Interviewer: The target is holo-ACP synthase from an Actinomycetota bacterium: MDLVSVARLQHLLAVVGEPFSRKTWTTQEVTDCAGRTESLAARWAAKEATLKALGVGVDEIPMTDIEIYSQQSGAPELALSGRAAAAGRDAGLNCWSVSLSHDSGLAIAFVIGLGA

The starting binder is a 94-residue minibinder: MKKSETAKILLRFFKILQHIFAKIILKNLAKSKSEEEAIRIAEKIYERLKKEAKKIAKRKGFRVQFPPYHDDDYDIEEEEFEKEKKDKKRDKKR

Modelled complex:
């Protein structure tokens, strides 16, 4: 699991701007979050938790290789691509569960990798 | 086909556990407890749930990985390490 401060994220977005956003979220994720910073923060937390589960550092895999997208039901799902997908295969993890929540200026994400 | 259905059930069960754990942390933080205290409380519960979830998944023929990976090293038999006791490492070097 990982925790992210929404206020800290708002500050980073204000100071760094779009270059930070482009490195961190896909276009689809930004669209799905509809301008809500807490939703972006939860996805950022999910990406960090996924890197920890894969046993890799943030510099080894682009954050955009880990995508959290919304189904029509609103339920989040996690998809790996590129280097993240390769790391998942190397770890023997075939499918993923993600849970996102936010409250009181904090966002939290949990991920679990499952392999057969 | 049975494995794919079992995987879906396990992931749904794990998602419920994750949601419960998240609520505990957020609720404790909302009550003005320090971030450290809230995390410590949730870690105790999370460690028990992780151990039980790993046992269930292993019995069904699945590997399960939780972050952070330091406590989730799958190649180490965590239960046996715990049974070999911390007291074996208590010796004072003299």
């Amino acid at each position: 699991m990982d925790l992210v401060s929404v206020a800290r994220l708002q500050h980073l977005l204000a100071v760094v701007g779009e270059p930070f956003s482009r490195k961190t979220w896909t276009t689809q994720e930004v669209t799905d979050c509809a301008g809500r910073t807490e939703s972006l923060a939860a996805r950022w937390a999910a990406k960090e938790a996924t890197l920890k589960a894969l046993g890799v550092g943030v510099d080894e895999i682009p954050m955009t290789d880990i995508e959290i997208y919304s189904q029509q039901s609103g339920a989040p799902e996690l998809a790996l691509s590129g280097r993240a997908a390769a790391a998942g295969r190397d770890a023997g993890l075939n499918c993923w569960s993600v849970s996102l929540s936010h409250d009181s200026g904090l966002a939290i994400a949990f991920v679990i990798g499952l392999g057969a | 086909m049975k494995k794919s259905e079992t995987a879906k059930i396990l992931l749904r069960f794990f998602k419920i556990l994750q949601h419960i754990f998240a609520k505990i942390i957020l609720k404790n933080l909302a009550k003005s407890k320090s971030e450290e205290e809230a995390i410590r409380i949730a870690e105790k519960i999370y460690e028990r749930l992780k151990k039980e979830a790993k046992k269930i998944a292993k019995r069904k023929g699945f590997r399960v990985q939780f972050p952070p990976y330091h406590d989730d090293d799958y190649d180490i038999e965590e239960e046996e390490f715990e049974k070999e006791k911390k007291d074996k490492k208590r010796d004072k070097k003299r």

Where do they meet?

Designer: The binder's first helix lies across the target's strands around Ser97, Phe110 and Ile112, while a short binder strand pairs with target Gly113 and Gly115. Every structure and outcome here is computed, not measured. Each mutant is compared with the baseline, the best design so far.

Interviewer: Which way does F14L/V64P shift predicted affinity?

Designer: Sharply upward, making it the baseline. Leu14 keeps phenylalanine's contact with target Ile112 and adds Leu114, perhaps fitting that hydrophobic patch better. Pro64, like valine, only grazes the target. Neither edit can be credited alone.

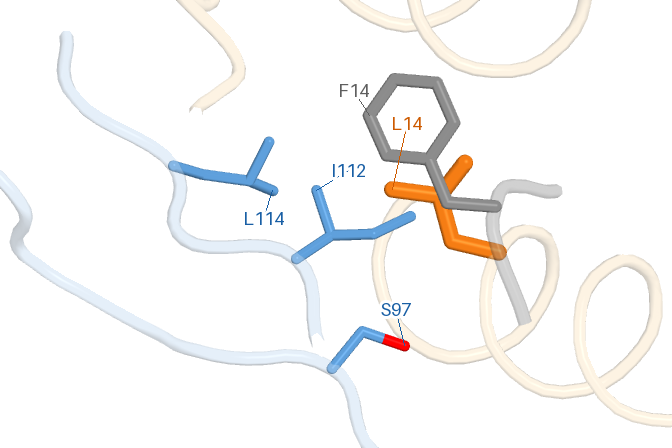
F14L near target Ser97, Ile112 and Leu114, with the old side chain gray, the new one orange and target residues blue. Here and below, any dashes link polar atoms that lie close in one sampled model; a bond that most other predictions lack is treated as absent in the text.

Interviewer: Does L26I/Y74Q hold on any differently?

Designer: Its predicted hold is far weaker. In the first helix, Ile26 trades target Ser101 for Ala107, while loop residue Gln74 loses tyrosine's packing against target Leu3. Either change could be responsible.

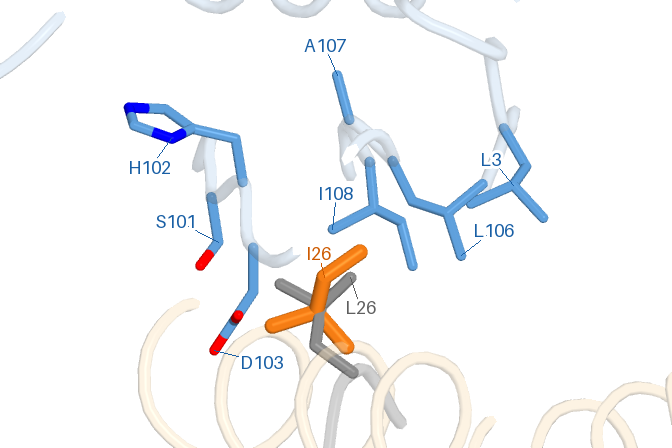
L26I near target Ser101, His102, Ala107 and Ile108.

Interviewer: Is Y46F/Q65F/E80S an upgrade or a downgrade?

Designer: A large predicted downgrade, with no reliable pose. Binder Tyr46 and Gln65 hydrogen-bond to the backbones of target Met1 and Ala53 respectively, which phenylalanine side chains cannot do. Glu80 has little contact to lose.

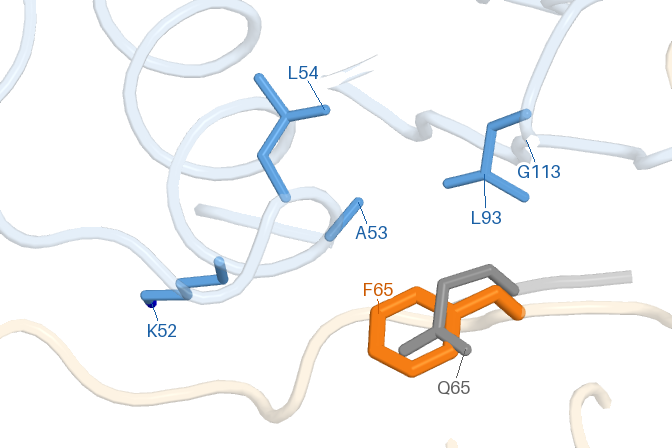
Q65F near target Ala53, Leu93 and Gly113.

Interviewer: Where does Q65E/E84A send affinity?

Designer: It is likely unchanged, so the baseline stays. Glu65 loses the hydrogen bond to target Ala53 but still rests against Ala53 and Leu93. Ala84 gains contact with target Val16 and Phe20, possibly compensating.

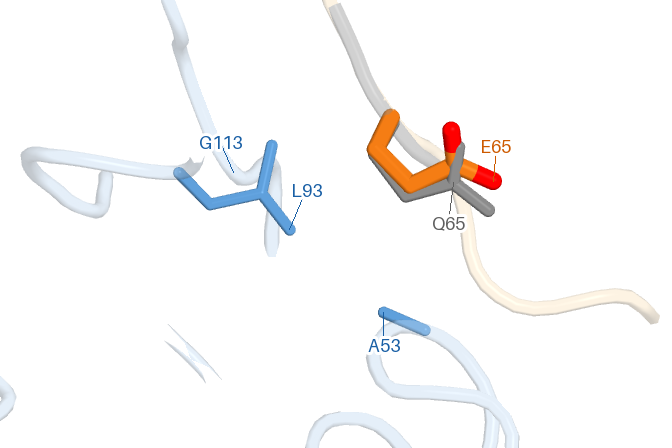
Q65E near target Ala53, Leu93 and Gly113.

Interviewer: Does L49H/Q65R alter the hold?

Designer: It is predicted to hold better and becomes the baseline. His49, in the second helix, touches target Phe110 as leucine does, and Arg65 preserves glutamine's contacts. Binder Gln18 gains contacts with target Ser97 and Val98, but the edited residues' own contacts don't explain the improvement.

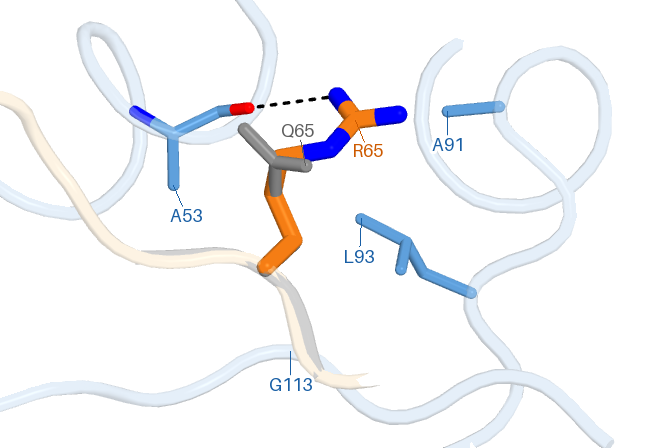
Q65R near target Ala53, Leu93 and Gly113.

Interviewer: Upgrade or downgrade for L11Y/L29V?

Designer: A predicted downgrade. Val29 retains target Leu3 and Leu106. Tyr11 hydrogen-bonds to target Pro76's backbone but gives up Cys95, Trp96 and Leu114, and binder Gln18 loses its recent gains. The ring may be too bulky for this stretch of helix.

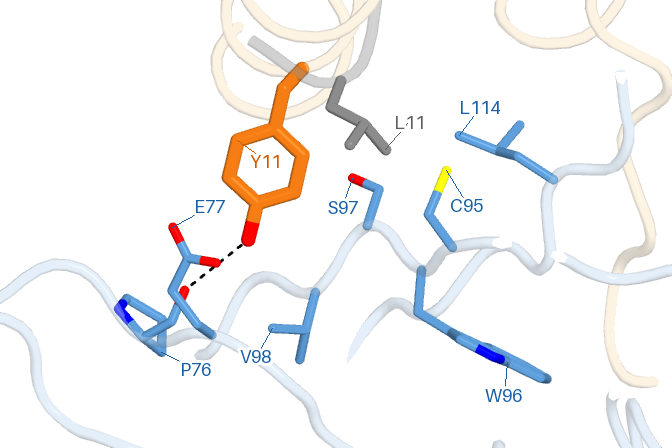
L11Y near target Pro76, Cys95, Ser97 and Leu114.

Interviewer: What direction do you predict for Q18D/R90I?

Designer: Steeply downward, and the pose shifts. Binder Gln18 hydrogen-bonds to target Ser97 and the backbone of Phe110. Aspartate loses those bonds, probably because it is shorter and lacks the amide donor. Position 90 makes no lasting contact either way.

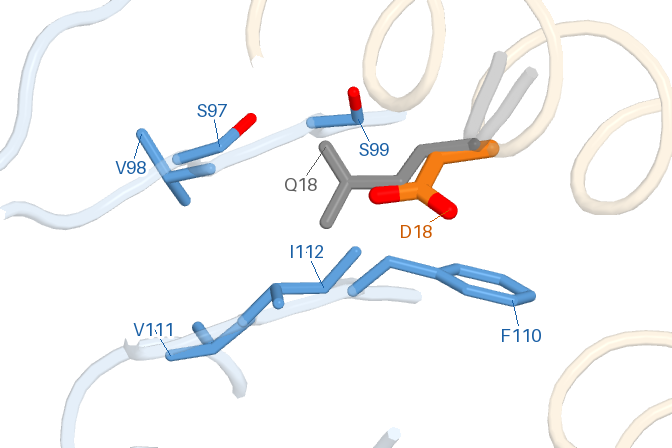
Q18D near target Ser97, Phe110 and Ile112.

Interviewer: Does R65N/K89L hold differently?

Designer: Much more weakly, by prediction. Asn65 keeps the strand pairing with target Gly113 but loses both packing and hydrogen bonding to Ala53, suggesting insufficient reach. Position 89 stays off the interface.

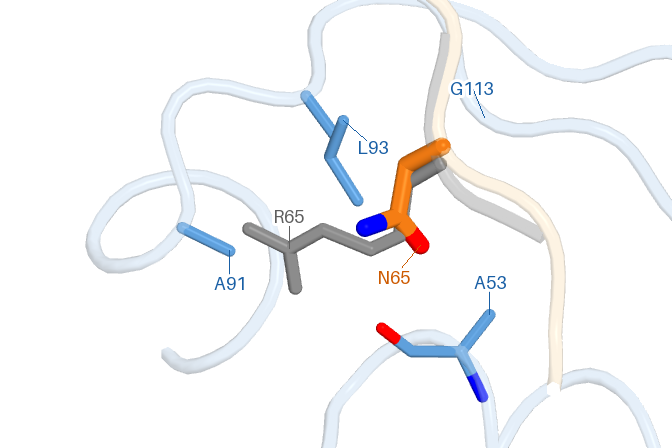
R65N near target Ala53, Leu93 and Gly113.

Interviewer: Is L10F/Q18I a step up or down?

Designer: A long step down in the prediction, without a dependable pose. Isoleucine cannot supply Gln18's side-chain hydrogen bonds, and Phe10 might crowd target Leu114, which leucine rests against.

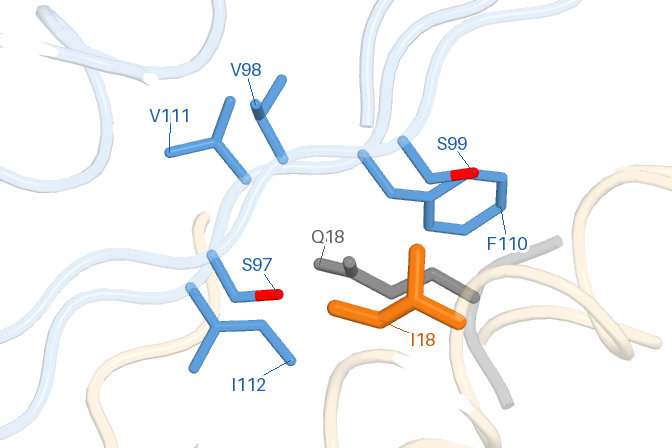
Q18I near target Ser97, Phe110 and Ile112.

Interviewer: How does A22M/G61F move affinity?

Designer: It likely drops greatly, and no convincing complex emerges. Binder Ala22 sits against target Ile108 and Phe110, where methionine may not fit. Replacing Gly61, which just brushes target Ala116, could also strain the binder's loop.

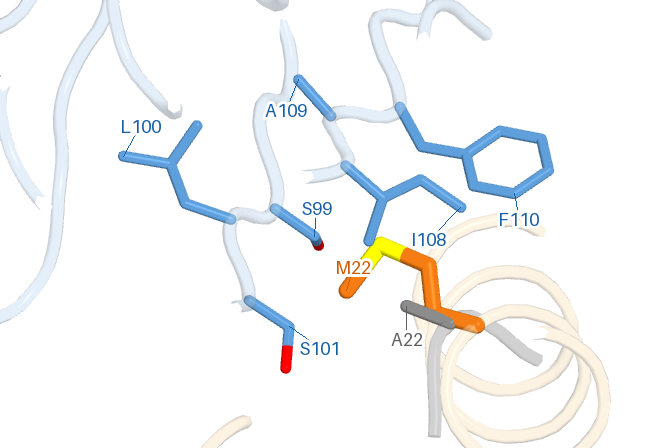
A22M near target Ile108 and Phe110.

Interviewer: Does K15I/F66Y change the grip?

Designer: The predicted grip is far worse, with the pose uncertain. Binder Lys15 hydrogen-bonds to the backbones of target Pro76 and Val98, which isoleucine's side chain cannot do. Tyr66 also adds a polar hydroxyl to a ring that contacts hydrophobic target Ile112.

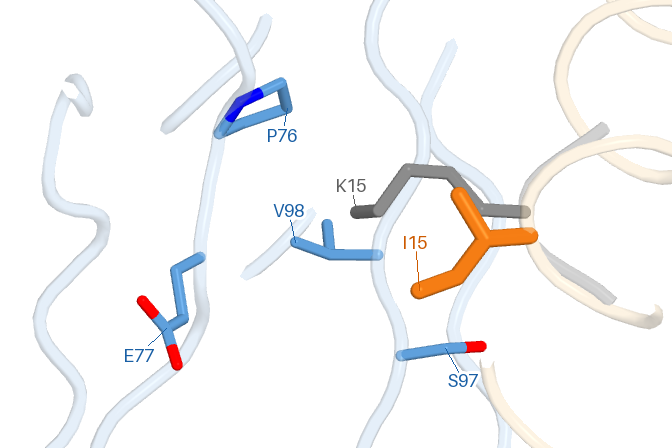
K15I near target Pro76 and Val98.

Interviewer: Would I25V/E82V be an upgrade or a downgrade?

Designer: A predicted upgrade, so it becomes the baseline. Val25 keeps target Ile108 but loses Met1 and Phe110, and position 82 has no persistent contact. Binder Tyr69 gains target Leu3, though the contacts offer no clear explanation.

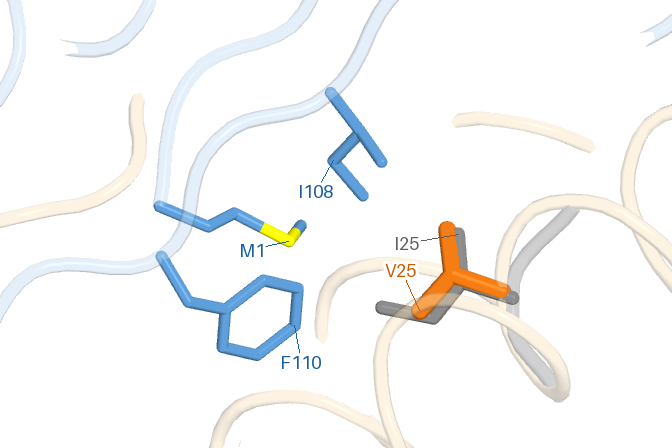
I25V near target Met1, Ile108 and Phe110.

Interviewer: Which way does affinity go with L11V/E47A/H70P?

Designer: Likely upward, and these edits carry forward. Val11 keeps only target Ser97, while positions 47 and 70 remain off the interface. Binder Asp71 gains a salt bridge to target Lys52, perhaps because Pro70 stiffens the loop, but no edit is isolated.

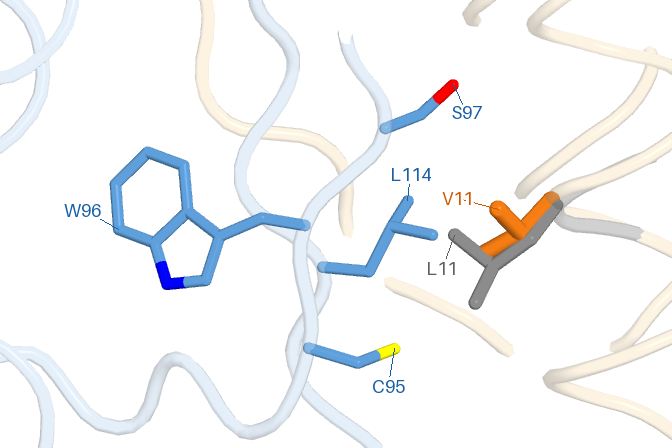
L11V near target Cys95, Ser97 and Leu114.

Interviewer: Does K54S/K85E hold on any differently?

Designer: Not really; the prediction is about the same, and the baseline stays. Neither position engages the target consistently, before or after, which may explain why losing two lysines matters little.

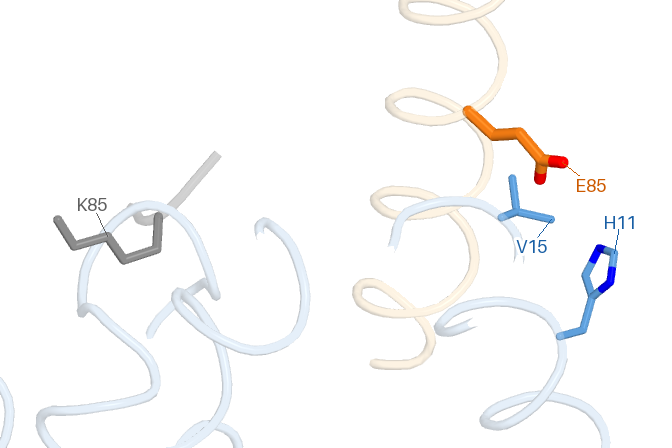
K85E near target His11 and Val15, with the old binder laid onto the new pose.

Interviewer: Is A30L/D72L/E78V better or worse?

Designer: Worse, as modelled. Leu30 newly reaches target Asp103 and Ser104, Leu72 reaches target Leu3, and position 78 stays clear. However, binder Pro68 loses its backbone hydrogen bond to target Lys52 as the loop's contacts rearrange.

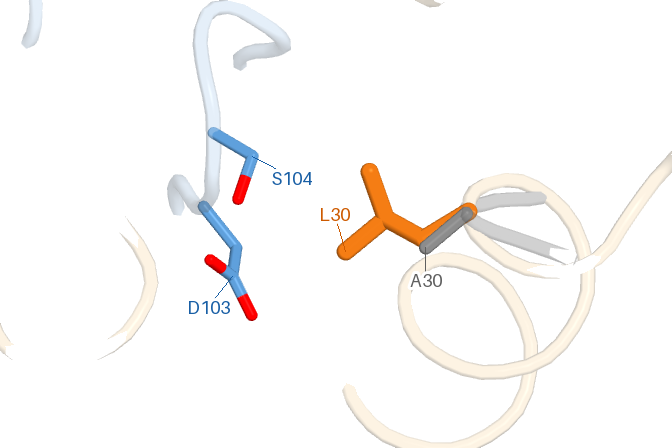
A30L near target Asp103 and Ser104.

Interviewer: What does I20K/E77V do to affinity?

Designer: Likely little, so the baseline stands. Both are helix positions without regular target contact in either version, so changing their charge presumably leaves the interface alone.

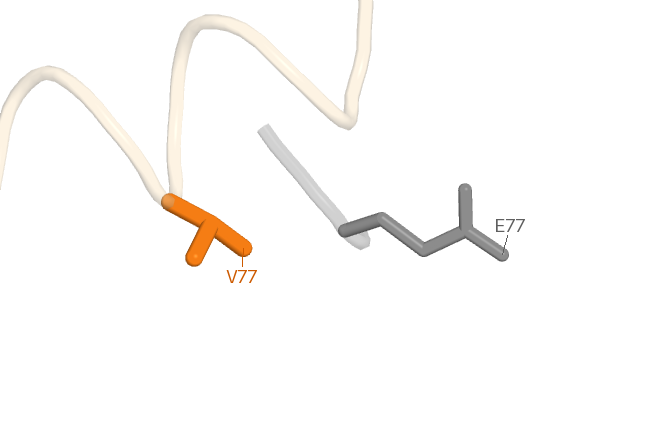
E77V, with the old binder laid onto the new pose and no target residue close enough to draw.

Interviewer: Does K3R/A30L/D72L change the hold?

Designer: It weakens the predicted hold and is dropped. Arg3 touches target Ala116 as lysine does. The leucines make the same new contacts as before, and binder Pro68 again loses its bond to target Lys52. That implicates the shared pair: Leu30 may suit its polar neighbors poorly, or Leu72 may disturb the loop.

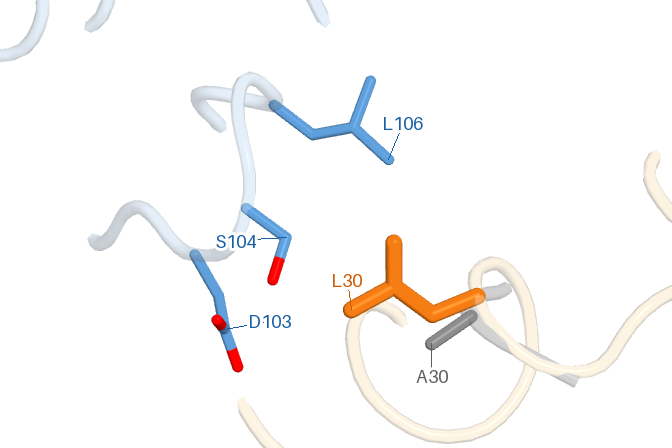
A30L near target Asp103, Ser104 and Leu106.

Interviewer: Which design comes out best overall?

Designer: The one carrying L11V/F14L/I25V/E47A/L49H/V64P/Q65R/H70P/E82V, with a confidently modelled interface and far better predicted binding than the start: MKKSETAKILVRFLKILQHIFAKIVLKNLAKSKSEEEAIRIAEKIYARHKKEAKKIAKRKGFRPRFPPYPDDDYDIEEEEFVKEKKDKKRDKKR

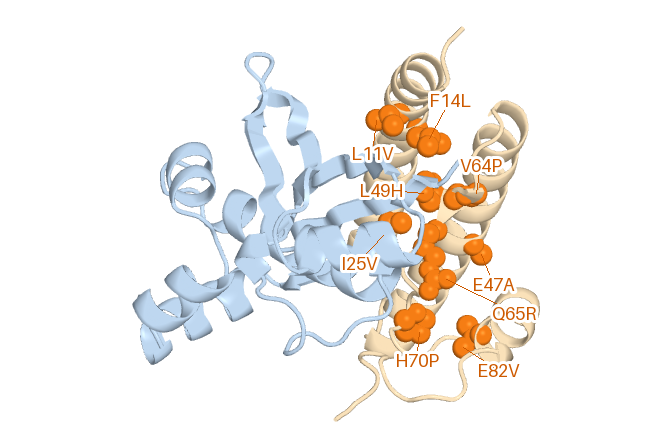
The final complex, with the target pale blue, the binder pale orange and side chains that differ from the start as orange spheres.

Interviewer: What does this target want from a binder?

Designer: The predictions favor hydrogen-bond donors that reach its exposed backbone: binder Lys15, Gln18 and Tyr46. Around them, they favor modest nonpolar side chains at binder positions 10, 11, 14, 22, 25 and 26, with Phe21 against target Phe110 and Phe66 against target Ile112.

The binder strand pairs with the target through Arg63 and Arg65, and position 65 seems to need a long, flexible, polar side chain reaching target Ala53. The following loop meets target Lys52 through Pro67, Pro68 and Asp71.

The predictions argue against bulk at binder positions 11 and 22, replacing Lys15 or Gln18, a short or aromatic residue at 65, and paired leucines at 30 and 72. Because every mutant combines edits, these preferences remain inferences.